# Mutating a nanobody against adenine methyltransferase

Target, adenine methyltransferase: MELSSRLDMDFQDYKIANTTSDDYYTPPFIFEALGLTFDLDVCAPVGGVPWLPAKRSLSMIDNGLITEWQGLIWMNPPYSNPLPWVRKFVKHNNGVAFVPTSSGKWMLELWQSKCLWLAAPPVRFYTADLVPAKGMMPLRCWLVGAGKVGIQALKQSNLGKVR

Starting nanobody, numbered sequentially like the target: EVQLQESGGGLVQAGGSLRLSCAASGSISSLLLVGWYRQAPGKQREVVAVIFRSGRLYYVDSVKGRFTISRDNAKNTVYLQMNSLKPEDTAVYYCNVQAYLDPDDQEWGKGTLVTVSS

All structures and binding effects here are predictions from computer models, not measurements.

## Gln98 to Thr

The binder's Gln98, in CDR3, hydrogen-bonds to the target's Tyr126 and Leu130 backbone. With Thr in its place, binding is predicted to be sharply reduced. No reliable pose emerges, perhaps because Thr is too short to reach those partners. The starting nanobody remains the parent sequence.

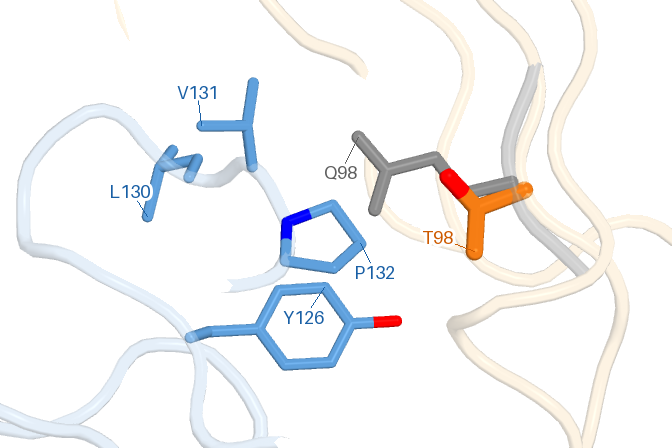
Gln98 to Thr, overlaid on the parent pose by target Tyr126 and Leu130, with the old side chain gray, the new orange and the target blue. The close-ups each come from a single predicted structure, whose polar contacts are dashed; some don't hold up in repeat predictions, and the text doesn't count them.

## Ser30 to Asn

Ser30, in CDR1, has no consistent contact with the target. Mutating it to Asn leaves the nanobody a much stronger predicted binder. Asn30 makes no lasting contact either, so the contacts do not explain the gain. This design becomes the parent sequence.

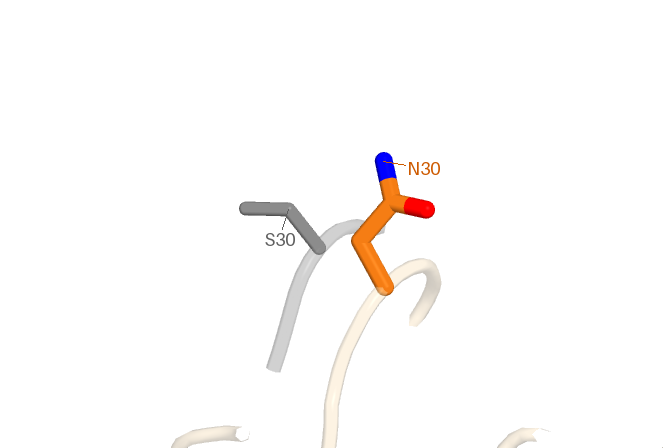
Ser30 to Asn, with no target residue near enough to draw.

## Leu31 to Phe and Tyr58 to Lys

Leu31 in CDR1 makes no regular target contact, while Tyr58 in CDR2 grazes the target's Leu130. The computed verdict is much worse binding. Phe31 finds no partner, Lys58 only brushes target Ala128 and Leu130, and the binder's Trp108 loses its packing against target Val131. A charge may be unwelcome beside these nonpolar residues, but either mutation could be responsible. Neither is kept.

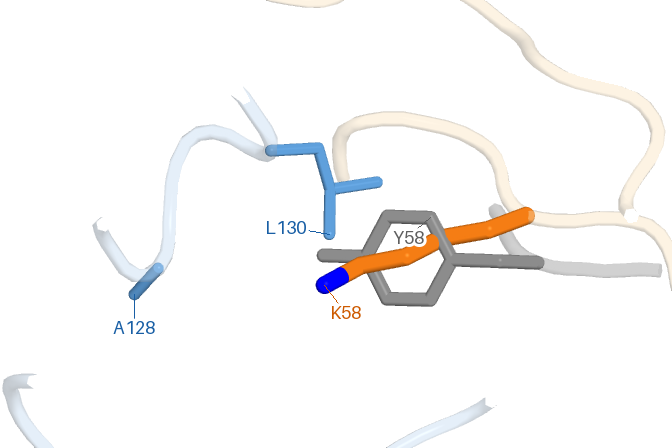
Tyr58 to Lys beside target Ala128 and Leu130.

## Leu32 to Met and Gln98 to Asp

Leu32, in CDR1, nestles against the target's Pro28, Trp51 and Tyr126, and Gln98 bonds to its Leu130 backbone. Relative to the parent sequence, the pair makes the modelled interaction far weaker. The binder has no dependable placement. Both mutations disturb existing contacts, so this design cannot separate their effects, and it is dropped.

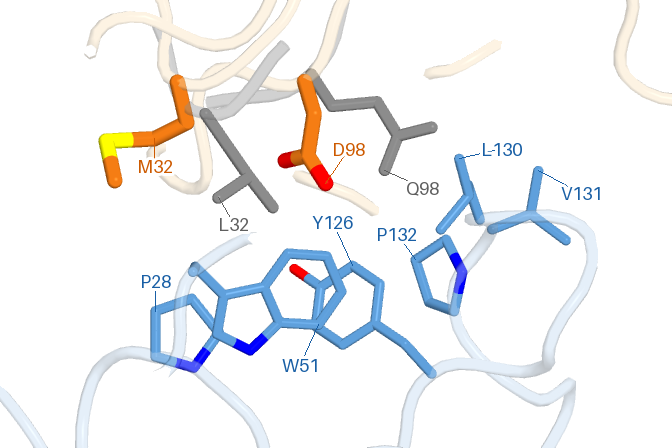
Leu32 to Met and Gln98 to Asp on the parent pose, with target Pro28, Trp51, Tyr126 and Leu130.

## Gln98 to Met

This mutation replaces only the amide that bonds to the target's Leu130 backbone. With Met98, binding is expected to fall steeply, and the pose is uncertain. Met is about as long as Gln but hydrogen-bonds poorly, which suggests that reach alone is insufficient. Gln98 stays.

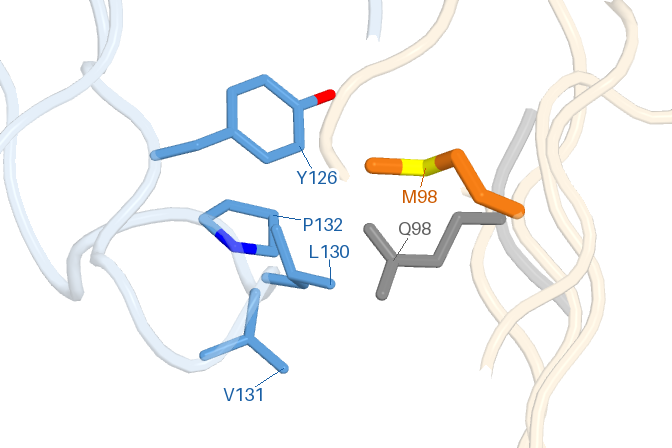
Gln98 to Met on the parent pose, near target Tyr126 and Leu130.

## Leu32 to Phe

Leu32 fits against target Pro28, Trp51 and Tyr126. Phe here makes a much weaker predicted binder. The ring retains Pro28 and Trp51 but loses Tyr126, and the nanobody shifts.

Binder Val47 now meets target Leu130, Tyr58 meets Pro50, and Gln98 bonds to Tyr126. Meanwhile, binder Phe52, Tyr100 and Leu101 lose their packing against target Leu130, Pro28 and Glu32, respectively. The ring probably fits this spot less well than Leu, which is retained.

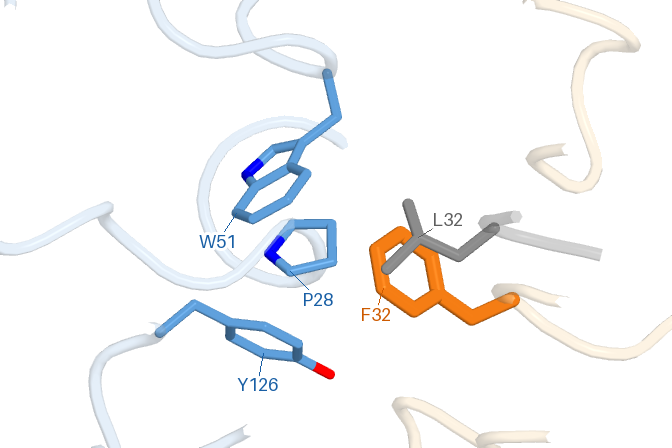
Leu32 to Phe among target Pro28, Trp51 and Tyr126.

## Leu33 to Phe and Gln106 to Thr

Leu33 in CDR1 lightly touches the target's Leu130, and Gln106 in CDR3 skims its Pro132. The modelled verdict is greatly worsened binding, without a trustworthy pose. Phe might crowd its neighbours, or Thr might offer Pro132 too little nonpolar surface. Both mutations are discarded.

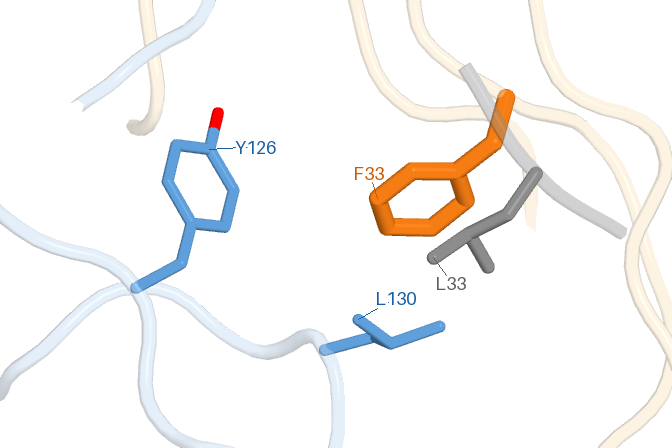
Leu33 to Phe near target Tyr126 and Leu130.

## Leu33 to Ile and Tyr100 to Leu

Leu33 just reaches target Leu130. Tyr100, in CDR3, lies against Pro28 and Glu32 in a helical part of the target and hydrogen-bonds to Glu32. Compared with the parent sequence, the predicted interaction is weaker.

Ile33 packs more fully against Leu130, and binder Arg53 gains a salt bridge to Glu32. Leu100 preserves the packing but cannot make the hydrogen bond. That loss may outweigh the gains, though neither mutation is isolated. The parent sequence stands.

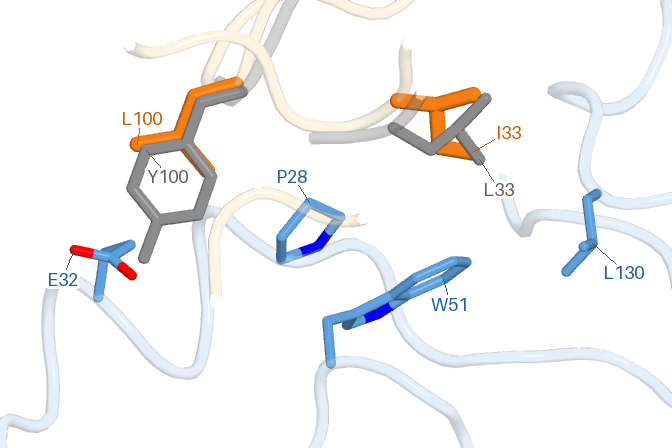
Tyr100 to Leu and Leu33 to Ile, with target Pro28, Glu32, Trp51 and Leu130.

## Tyr100 to Pro

The parent's Tyr100 both packs against target Pro28 and Glu32 and bonds to the latter. With Pro substituted, modelled binding is severely reduced and no convincing pose is found. Pro lacks the aromatic ring and hydroxyl, and its constrained backbone may also distort CDR3. It is not adopted.

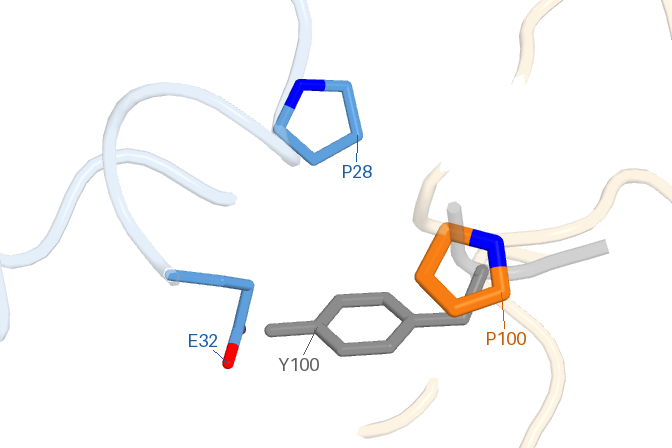
Tyr100 to Pro beside target Pro28 and Glu32.

## Leu101 to Val

Leu101, in CDR3, rests on the target's Phe29 and Glu32. Val leaves the nanobody a far weaker binder in the prediction, with its position unresolved. Val is also hydrophobic but shorter, so it may fall short of Phe29. Leu101 stays.

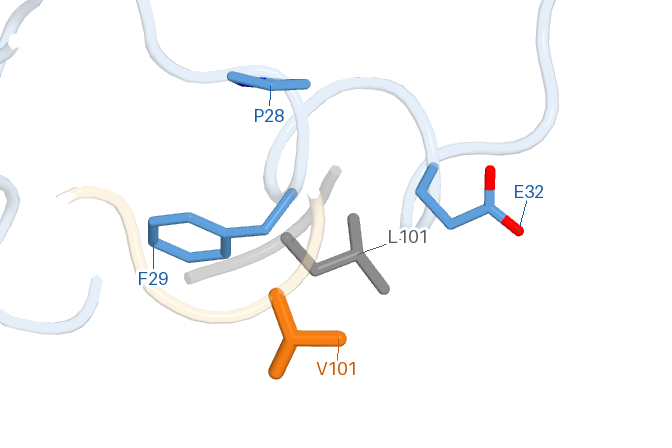
Leu101 to Val on the parent pose, with target Pro28, Phe29 and Glu32.

## Tyr100 to Ile

Ile replaces the tyrosine that contacts target Pro28 and Glu32. The computed verdict is much poorer binding, with no settled pose. Like Leu and Pro, Ile has neither an aromatic ring nor a hydroxyl. Its branching near the backbone may explain why it fares worse than Leu, although that design also carried Ile33. Tyr100 is kept.

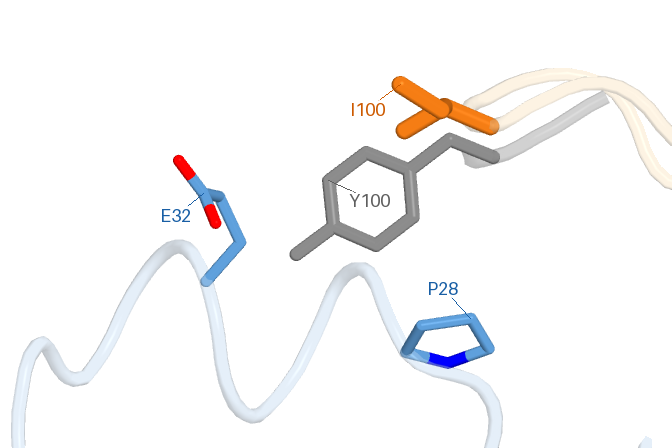
Tyr100 to Ile on the parent pose, by target Pro28 and Glu32.

## Gln98 to Asp

Here Asp alone replaces the glutamine bonded to the target's Leu130 backbone. Against the parent sequence, the expected interaction is far weaker, and no credible pose appears. Asp is shorter and, when charged, cannot donate a hydrogen bond. Together with Thr and Met, it points to a need for both length and an amide. The mutation is rejected; since it is so damaging alone, the earlier pairing says little about Met32.

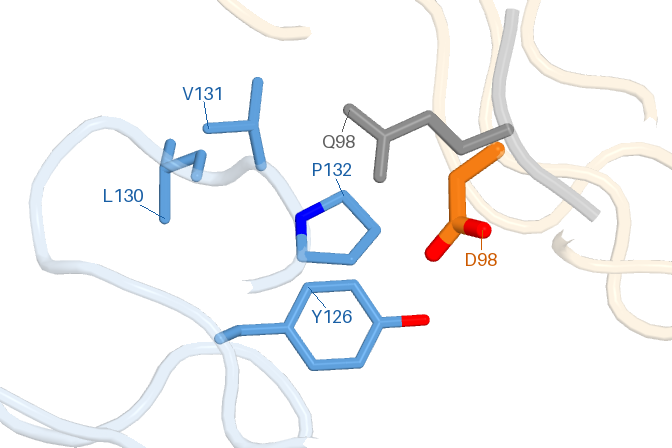
Gln98 to Asp on the parent pose, near target Tyr126 and Leu130.

## Leu32 to Ala and Leu33 to Glu

Leu32 sits against target Pro28, Trp51 and Tyr126, while Leu33 brushes Leu130. With both mutations applied, predicted binding drops heavily and the placement becomes unreliable. Ala removes hydrophobic bulk and Glu brings charge near a nonpolar residue, so either could be the cause. Both leucines remain.

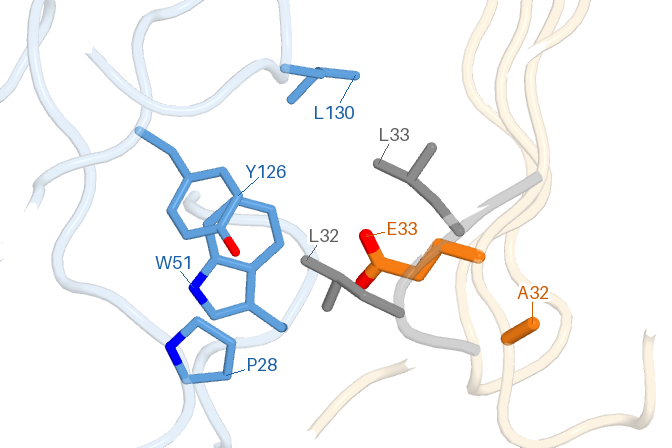
Leu32 to Ala and Leu33 to Glu on the parent pose, with target Pro28, Trp51, Tyr126 and Leu130.

## Arg53 to Met and Gln106 to Ile

Arg53, in CDR2, has no persistent target contact in the parent sequence, and Gln106 only skims target Pro132. Together the mutations give a stronger predicted binder. Ile106 packs against Pro132, and Met53 grazes target Glu32.

The pose also moves. Binder Leu32 trades target Trp51 and Tyr126 for Phe29, while binder Phe52 trades Pro50 for Pro28 and Glu32. A hydrophobic side chain plausibly suits the proline ring, but the credit cannot be divided between the mutations. This design becomes the parent sequence.

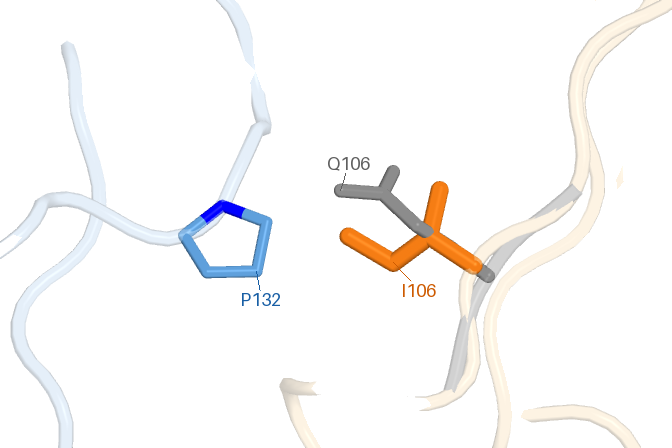
Gln106 to Ile at target Pro132, with the earlier binder overlaid on the new pose.

## Asn30 to Ser and Asp105 to Tyr

Neither Asn30 in CDR1 nor Asp105 in CDR3 holds a contact with the target. The verdict is roughly steady predicted binding. Ser30 and Tyr105 also find no stable partner. Asn30 may matter less in this background, or Tyr105 may offset its loss. The parent sequence is unchanged.

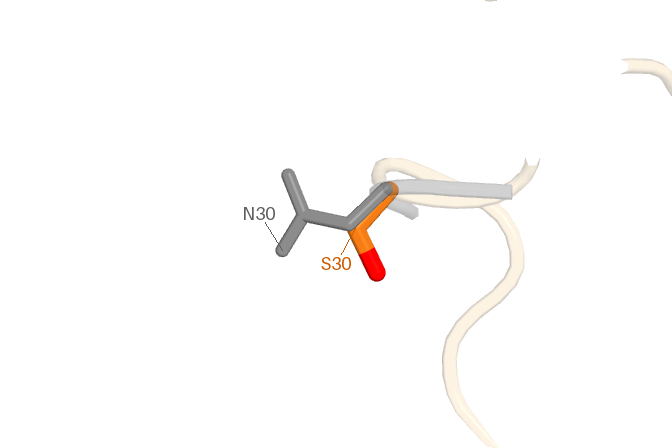
Asn30 to Ser, with no target residue within drawing range.

## The resulting nanobody

Best design: EVQLQESGGGLVQAGGSLRLSCAASGSISNLLLVGWYRQAPGKQREVVAVIFMSGRLYYVDSVKGRFTISRDNAKNTVYLQMNSLKPEDTAVYYCNVQAYLDPDDIEWGKGTLVTVSS

It carries Ser30 to Asn, Arg53 to Met and Gln106 to Ile. It is predicted to bind much better than the start, with moderate confidence in the modelled interface.

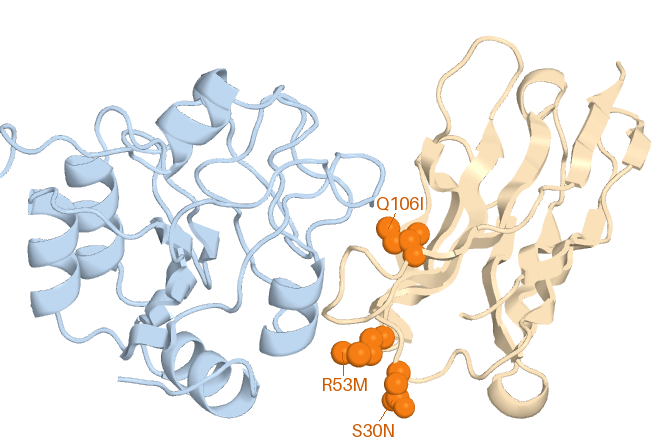
The final complex, with the target pale blue, the binder pale orange and the mutated side chains as orange spheres.

## What this target wants

Along the target's loops, the predictions favor hydrophobic packing combined with well-placed polar groups. Binder Gln98 bonds to target Tyr126 and the Leu130 backbone, and no tested replacement is tolerated. Binder Tyr37 bonds to the same backbone and, with Trp108, covers target Val131. Binder Val47, Val50, Phe52 and Tyr58 surround target Leu130, Pro103 and Ile106 meet Pro132, and Asp104 forms a salt bridge with Arg124. Several of these positions were never varied, so their importance is inferred from contacts alone.

At the target's helical patch, the predictions favor Leu at binder positions 32 and 101 and Tyr at 100. All pack against target Phe29 in the final pose, where Tyr100 no longer bonds to Glu32. Binder Ser54 and Arg56 supply that acid's polar partners instead.

The models argue against shortening Leu101, putting Phe at binder position 32, or replacing Gln98 or Tyr100 with the residues tried. Less certainly, they discourage new charges beside target Leu130. They favor nonpolar residues at binder positions 53 and 106 as a pair, and Asn30 for reasons the contacts leave unexplained.